The target was a urea ABC transporter ATP-binding protein from Bacillota.

Target sequence: MMQVNDISVSYGAGPIVSHVSFEVVPEDKLIILGRNGVGKTTLLKGIMGILAIKGSLNFNNENITGYSTSQRSRCGLAYVPQGREIFPDLTVEENLQMGALSHPVHFKDKLAEVLEYFPILTEHMKRKGGVLSGGQQQQLAIARAFMGDPSILMLDEPTEGIQPNIVSHISSILTRYHQEKHVPLIVVEQNLKFARRLGNKFLIIQKGTIVAAGPIENLTNEVSIRYLSV

Starting nanobody (VHH), numbered sequentially along the chain: QVQLQESGGGLVQPGGSLRLSCAASGFTFSKNDMYWVRQAPEKGLEWVSTIYDDGSSTYYKDSVKGRFTVSRDNAKNTLYLQMNSLKPEDAAQYYCATIDYPGSMSFYRGQGTQVTVSS

Predicted structure:
């Protein structure tokens, strides 16, 4: 369980995220919505310890506010960044190995488990990540995060630039992983169709603050027009 | 800019010892976990050892456990690998590595240092 308490995050000249508070429980598939430039990525980077924060962050009854990114990763925080950030000169297998470096002793067993979620990667194990399609690279980035055996998984616009059939497939994989491993999800997105398909809870950020929140059923057309339009 | 420079490789007989060093700069060394990985000819990249940012925990591949010791000196921004009782299967290019988070989640390694074990 994660508690985000009054977090403010700056990036450059001034605060991008201000006084953001929310809670994530194991059953949550939380979608964080908002237009580009409202601070969604900045918030995730603050939670992961990539950017300094004001406020506090608790995870599984432990205050992790002062933890480094490495320490948060060891606590089970996993982050899939925007842009598929795979290692293009490493093979698929080597990319997956890099996801397990903090706890590498069971690589073969974890790899077998993760490939059951991503069977397409099995066919490409010896190919370099850079020669994969964008949809395959996105699957590789997510699979690499699974290799770390996360306790909470955060994804930054995982559907950006991805064909609709692959978006559907990624949604199915994340839903299955959440159900089978009991790993809560935090997903930053703009794609409302994906958000409604995957999520069970939402937040809307506008001008760096939360302006709406609730169960995904409450993300009506009226709510989206009111907060996500121009 | 993350920079990693490995040194200390060479030619050694089976049963011999080598000490590898890795000089690090361009990031906050004391806030990052460090890794040793290796690559033998015609083989993939293989994890060897992990050491936590404060040196509190170390982990080893089973085949090197008891023979290799990873350590770090955070005051000198230097990572070490003491390799004892070397075997022909340990021959490889050795890399120190880190994951650096400040701009993206990027894996960094140096150019490596060659360890050759010959009978």
């Amino acid at each position: 369980m994660m508690q985000v308490n009054d977090i403010s995050v700056s990036y450059g000249a001034g605060p991008i995220v201000s006084h953001v508070s929310f809670e994530v429980v194991p059953e949550d598939k939380l979608i964080i919505l908002g237009r580009n430039g409202v601070g969604k990525t900045t918030l995730l980077k603050g939670i992961m310890g990539i950017l300094a924060i004001k406020g506090s962050l608790n995870f599984n009854n432990e205050n992790i506010t002062g933890y480094s990114t490495s320490q948060r990763s060891r606590c089970g925080l996993a982050y899939v960044p925007q842009g598929r950030e795979i290692f293009p000169d490493l093979t698929v297998e080597e990319n997956l190995q890099m996801g397990a470096l903090s706890h590498p002793v069971h690589f073969k067993d974890k790899l077998a488990e993760v490939l059951e979620y991503f069977p397409i990667l099995t066919e490409h194990m010896k190919r370099k990540g850079g020669v994969l399609s964008g949809g395959q690279q996105q699957q590789l980035a997510i699979a690499r995060a699974f290799m770390g055996d996360p306790s909470i998984l955060m994804l930054d616009e995982p559907t950006e630039g991805i064909q609709p059939n692959i978006v559907s497939h990624i949604s199915s994989i994340l839903t299955r992983y959440h159900q089978e491993k009991h790993v809560p999800l935090i997903v930053v997105e703009q794609n409302l169709k994906f958000a409604r398909r995957l999520g069970n809870k939402f937040l809307i950020i506008q001008k760096g603050t939360i302006v709406a929140a609730g169960p995904i059923e409450n993300l009506t057309n009226e709510v989206s027009i009111r907060y996500l339009s121009v | 800019q993350v920079q990693l420079q490995e040194s200390g490789g060479g030619l050694v007989q089976p049963g011999g010892s080598l000490r590898l060093s890795c000089a690090a700069s361009g990031f906050t060394f004391s806030k990052n976990d460090m890794y040793w990985v290796r690559q033998a000819p015609e083989k993939g990249l293989e994890w060897v050892s992990t050491i936590y940012d404060d040196g509190s925990s170390t982990y080893y591949k089973d085949s090197v456990k008891g023979r290799f010791t990873v350590s770090r000196d955070n005051a000198k921004n230097t990572l070490y690998l003491q390799m004892n009782s070397l075997k022909p299967e340990d021959a490889a290019q050795y890399y120190c590595a880190t994951i650096d988070y400040p701009g993206s989640m990027s894996f960094y390694r140096g150019q490596g240092t060659q360890v050759t074990v010959s009978s």

All structures and binding outcomes were predictions from modelled complexes, not measurements.

## Candidate 1

D33L/T50W replaced the binder's Asp33 in CDR1, which formed a salt bridge with target Arg74, and Thr50 in CDR2, which hydrogen-bonded to the backbone of target Leu101. The calculation strongly disfavored the pair. No reliable binding pose emerged, possibly because hydrophobic side chains could supply neither polar link. The starting design remained the current lead.

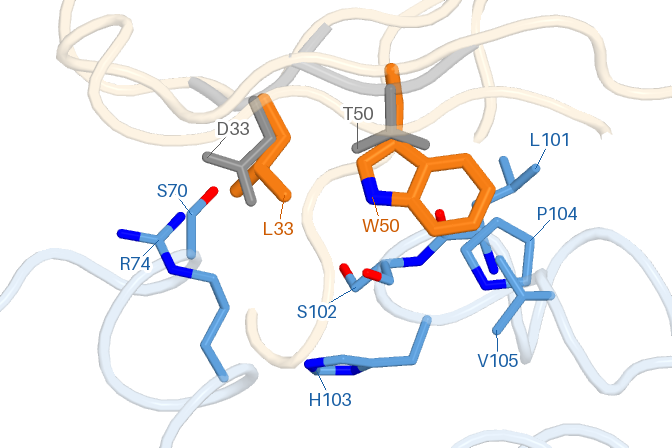
D33L/T50W overlaid on the starting pose near target Arg74 and Leu101, with old side chains gray, new ones orange and target residues blue. Only one of the repeated predictions is pictured each time, with dashes for its possible hydrogen bonds; the text counts only contacts that most of the models share.

## Candidate 2

In CDR3, P102A/M105I changed Pro102, which grazed target Ile50, and Met105, which rested on target Tyr79. Computed binding went up, making this the current lead. Ala102 stayed peripheral, while Ile105 met target Tyr79, Pro81 and Phe87 and formed a backbone hydrogen bond to Glu85. Binder Phe107 also reached target Leu90. Branched isoleucine may have fitted this hydrophobic patch better, although neither swap was tested alone.

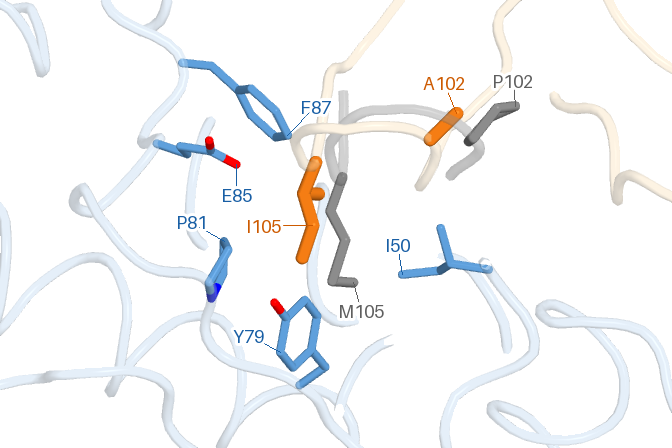
P102A/M105I beside target Ile50, Tyr79, Pro81 and Phe87.

## Candidate 3

D33F/Y52S/I105Q altered two partners of target Arg74, Asp33 and CDR2's Tyr52, along with Ile105 on the hydrophobic patch. The combination was predicted to be severely damaging. The nanobody could not be placed with confidence, perhaps because it had lost charge pairing and nonpolar packing together.

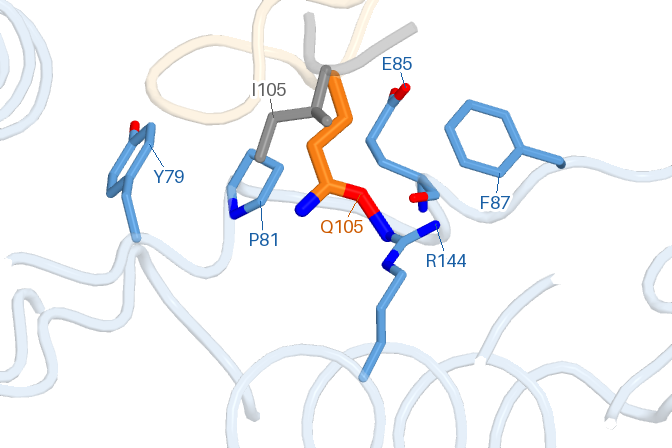
I105Q with target Tyr79, Pro81 and Phe87.

## Candidate 4

Y52W/Y101Q exchanged Tyr52, lying against target Arg74, and CDR3's Tyr101, against target Ile50 and Thr69. The swaps were predicted to be tolerated, with no clear gain, and were not kept. Trp52 retained Arg74 and added target His103, while Gln101 preserved both contacts. Position 101 apparently did not require a ring.

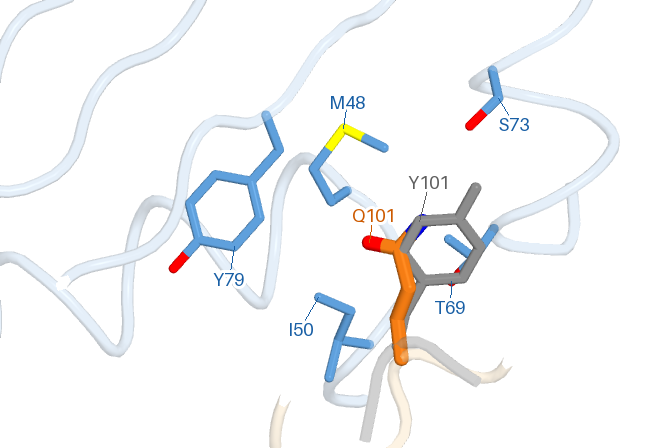
Y101Q near target Ile50 and Thr69.

## Candidate 5

T50K/Y101F replaced the threonine bonded to target Leu101 and the tyrosine on target Ile50 and Thr69. Computed binding went down. Phe101 maintained its contacts, but Lys50 only brushed target Leu101 and Ser102. The missing hydrogen bond, made at short range by threonine's hydroxyl, seemed the likelier cause.

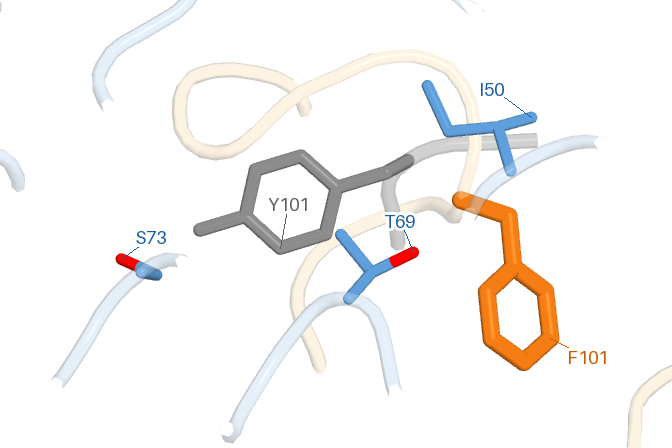
Y101F beside target Ile50, Thr69 and Ser73.

## Candidate 6

Y35T/Y52T/Y59G removed three rings: CDR1's Tyr35 on target Leu101, Tyr52 on target Arg74, and CDR2's Tyr59 at the edge of target Ser102. This was computed to be highly unfavorable. Both threonines kept their partners, but Gly59 had no lasting contact, and binder Trp47, Thr50 and Ile105 lost hydrogen bonds to the target. The rings may have braced the wider interface.

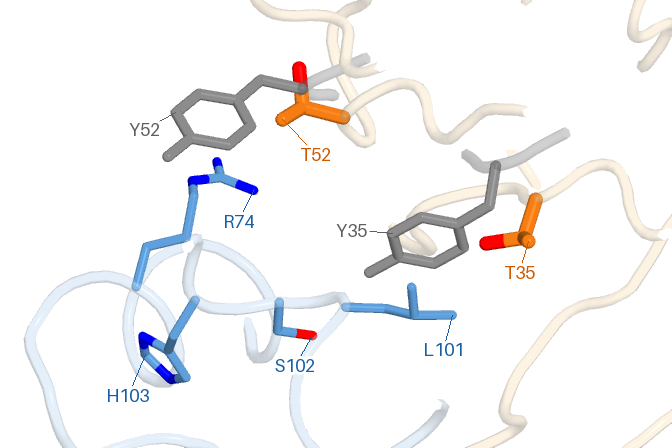
Y35T/Y52T with target Arg74 and Leu101.

## Candidate 7

Y35F/D53H changed Tyr35, on target Leu101, and CDR2's Asp53, which hydrogen-bonded to target Ser68 and formed a salt bridge with Arg74. The candidate was disfavored by the calculation. Phe35 still met Leu101, whereas His53 traded both polar links for contact with target Gln71, suggesting that the negative charge had been useful.

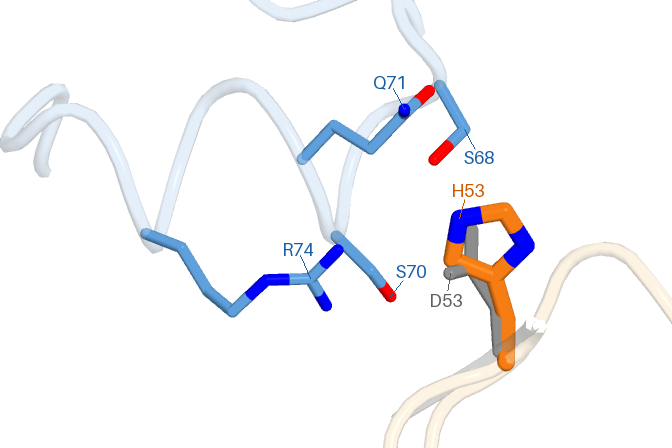
D53H among target Ser68, Gln71 and Arg74.

## Candidate 8

In CDR3, G103E/S104G replaced Gly103, whose backbone hydrogen-bonded to target Lys45, and Ser104, which lay against target Glu85. The pair was predicted to be advantageous and joined the current lead. Glu103 only skimmed target Lys45 and Glu85, as Gly104 did Pro81 and Glu85. The binder's framework Leu45 gained contact with target Leu90, while Ile105 lost its backbone hydrogen bond. These contacts did not clearly explain the gain.

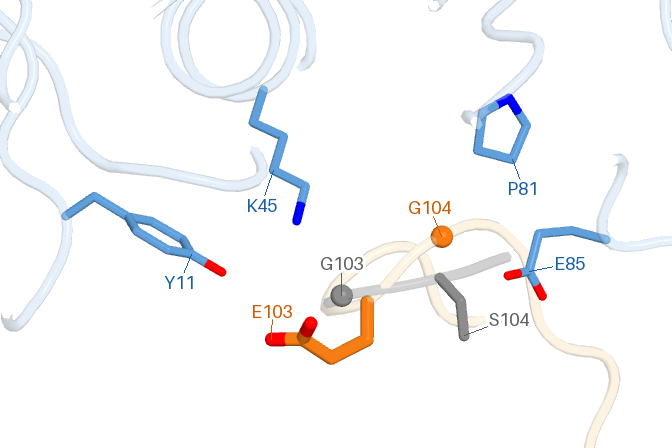
G103E/S104G near target Lys45, Pro81 and Glu85.

## Candidate 9

D100L/Y101I/S106Q also lay in CDR3. Asp100 had no consistent target partner, Tyr101 covered target Ile50 and Thr69, and Ser106 grazed target Phe87. The calculation favored the trio, which was carried forward in the current lead. Contacts at these positions were unchanged. Elsewhere, binder Asp33 and Tyr35 gained hydrogen bonds to target Ser102 and Ile99 reached target Met98, although Leu45 left target Leu90. The benefit may have come indirectly, through a resettled loop.

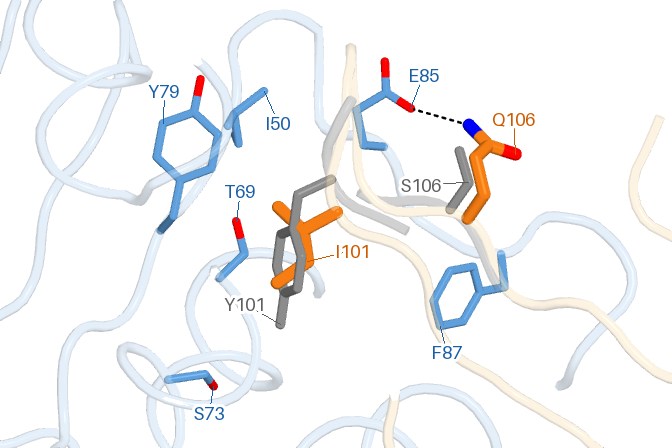
Y101I/S106Q with target Ile50, Thr69 and Phe87.

## Candidate 10

T50Y/F107N swapped Thr50, bonded to target Leu101, and CDR3's Phe107, nestled against target Phe87, Leu90 and Met98. Computed binding fell steeply. Modelling found no dependable arrangement for the complex. Tyrosine may have crowded position 50, and small, polar asparagine was probably a poor match for the hydrophobic cluster.

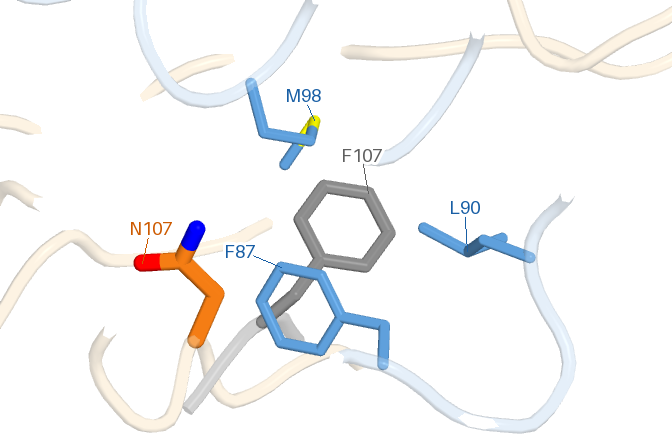
F107N beside target Phe87, Leu90 and Met98.

## Candidate 11

K31T/D33S/I101G shortened three side chains. CDR1's Lys31 brushed target Ser68 and Ser70, Asp33 linked to target Arg74 and Ser102, and Ile101 rested on target Ile50 and Thr69. The result was strongly disfavored by the calculation. Thr31 made a backbone hydrogen bond to Ser68 and Ser33 bonded to Ser70, but Gly101 scarcely reached Ile50. Binder Ile105 traded target Phe87 for Tyr79. The new bonds apparently could not repay the lost salt bridge and packing.

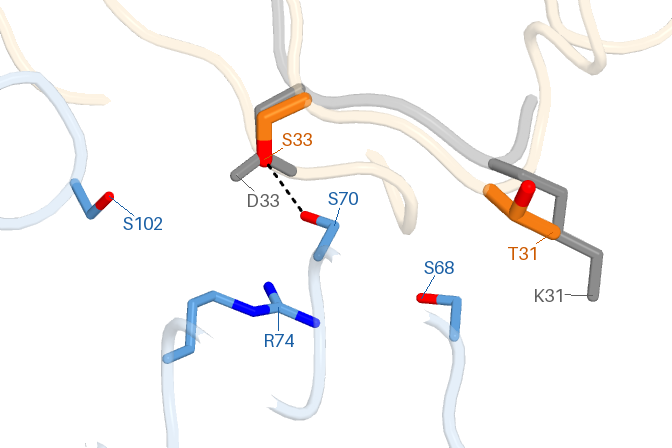
K31T/D33S near target Ser68, Ser70, Arg74 and Ser102.

## Candidate 12

Y52D/I101L replaced Tyr52, which lay on target Arg74 and now hydrogen-bonded to the Ser102 backbone, and Ile101 on target Ile50 and Thr69. The predicted damage was large. Asp52 formed a salt bridge with Arg74, and the new leucine kept isoleucine's partners. Binder Asp53 gained a bond to target Ser68, while Asp33 lost its bond to Ser102. Extra charge pairing seemed a poor substitute for the ring and the Ser102 links.

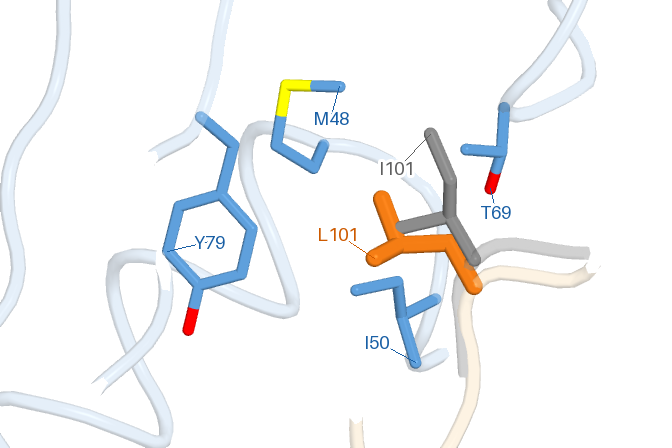
I101L with target Ile50, Thr69 and Tyr79.

## Candidate 13

Y35F/I99R altered Tyr35, which touched target Leu101 and bonded to Ser102, and CDR3's Ile99 on target Met98. The pair was computed to be very unfavorable. Phe35 kept the packing but lacked the hydroxyl for Ser102. Arg99 hydrogen-bonded to the Met98 backbone, and binder Ile105 lost target Phe87. Placing a charge in nonpolar surroundings may have added to the cost.

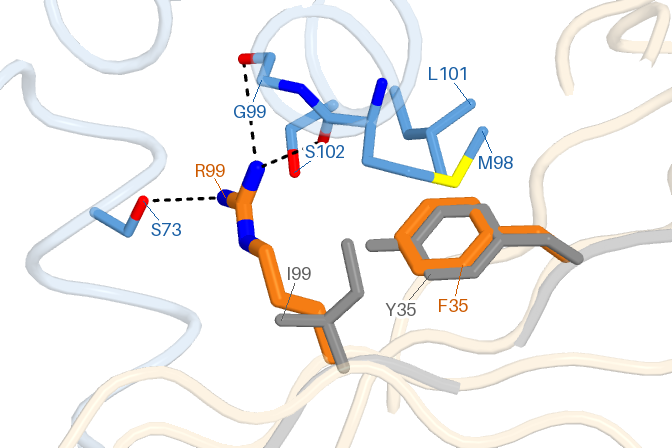
Y35F/I99R beside target Met98, Leu101 and Ser102.

## Candidate 14

Y52E/I99L changed Tyr52, the partner of target Arg74 and Ser102, and Ile99 on target Met98. Computed binding dropped sharply. Glu52 formed a salt bridge with Arg74, and Leu99 shifted onto target Phe87 and Leu101. Binder Asp33, Tyr35 and Trp47 lost hydrogen bonds to the target, again suggesting that an acid at position 52 unsettled the polar network.

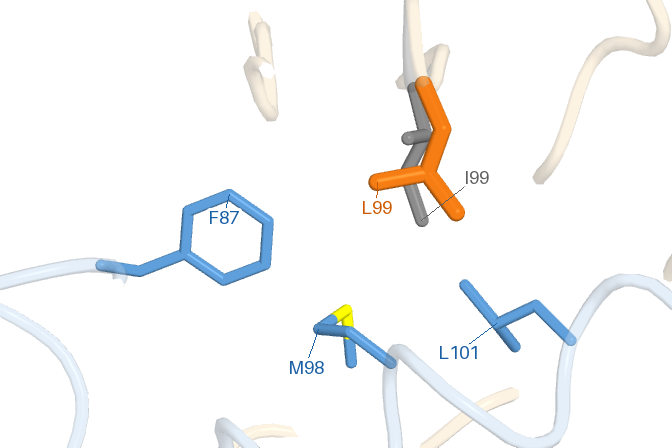
I99L among target Phe87, Met98 and Leu101.

## Candidate 15

I99L/Q106H exchanged Ile99, on target Met98, and Gln106, in glancing contact with target Phe87. Computed binding was essentially unchanged, and the current lead stayed. Leu99 again met target Phe87 and Leu101, while His106 remained marginal. This tolerance pointed to Y52E as the likely liability in the previous candidate.

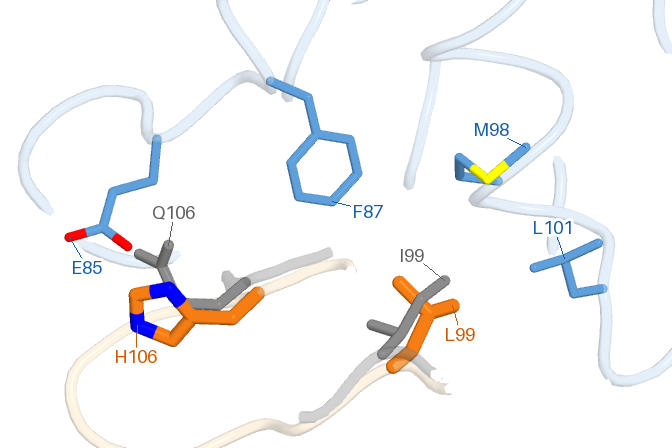
I99L/Q106H with target Phe87, Met98 and Leu101.

## What the predictions favored

Candidate 9 was the best design overall, with predicted binding far above that of the start. It carried D100L/Y101I/P102A/G103E/S104G/M105I/S106Q, all in CDR3.

Final sequence: QVQLQESGGGLVQPGGSLRLSCAASGFTFSKNDMYWVRQAPEKGLEWVSTIYDDGSSTYYKDSVKGRFTVSRDNAKNTLYLQMNSLKPEDAAQYYCATILIAEGIQFYRGQGTQVTVSS

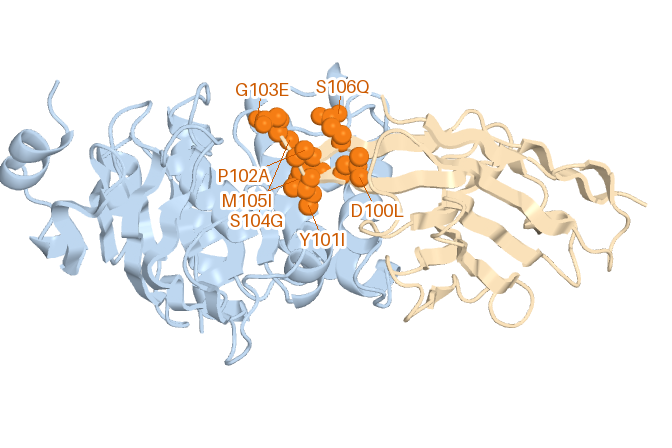
The final complex, with the target pale blue, the binder pale orange and side chains differing from the start as orange spheres.

In CDR3, the predictions favored hydrophobic side chains: Ile99 on target Met98, Ile101 on target Ile50 and Thr69, Ile105 on target Pro81 and Phe87, and Phe107 on target Phe87, Leu90 and Met98. Leucine at 99 and, in an earlier lead, glutamine at 101 appeared acceptable. In the final model, binder Glu103 also formed a salt bridge with target Lys45.

Elsewhere they favored the original network around target Arg74, Leu101 and Ser102: aspartates at binder positions 33 and 53, an aromatic ring at 52, tyrosine at 35 and small, hydroxyl-bearing threonine at 50. The binder's framework Leu45 and Trp47, never varied, supplied backbone hydrogen bonds to the target helix bearing Glu94 and Gln97.

The choices to avoid were loss of either aspartate or the Tyr35 hydroxyl, bulk at 50, small or acidic residues at 52, arginine at 99, glycine at 101, and polar residues at 105 or 107. Because every swap came with others, these individual preferences remained inferences.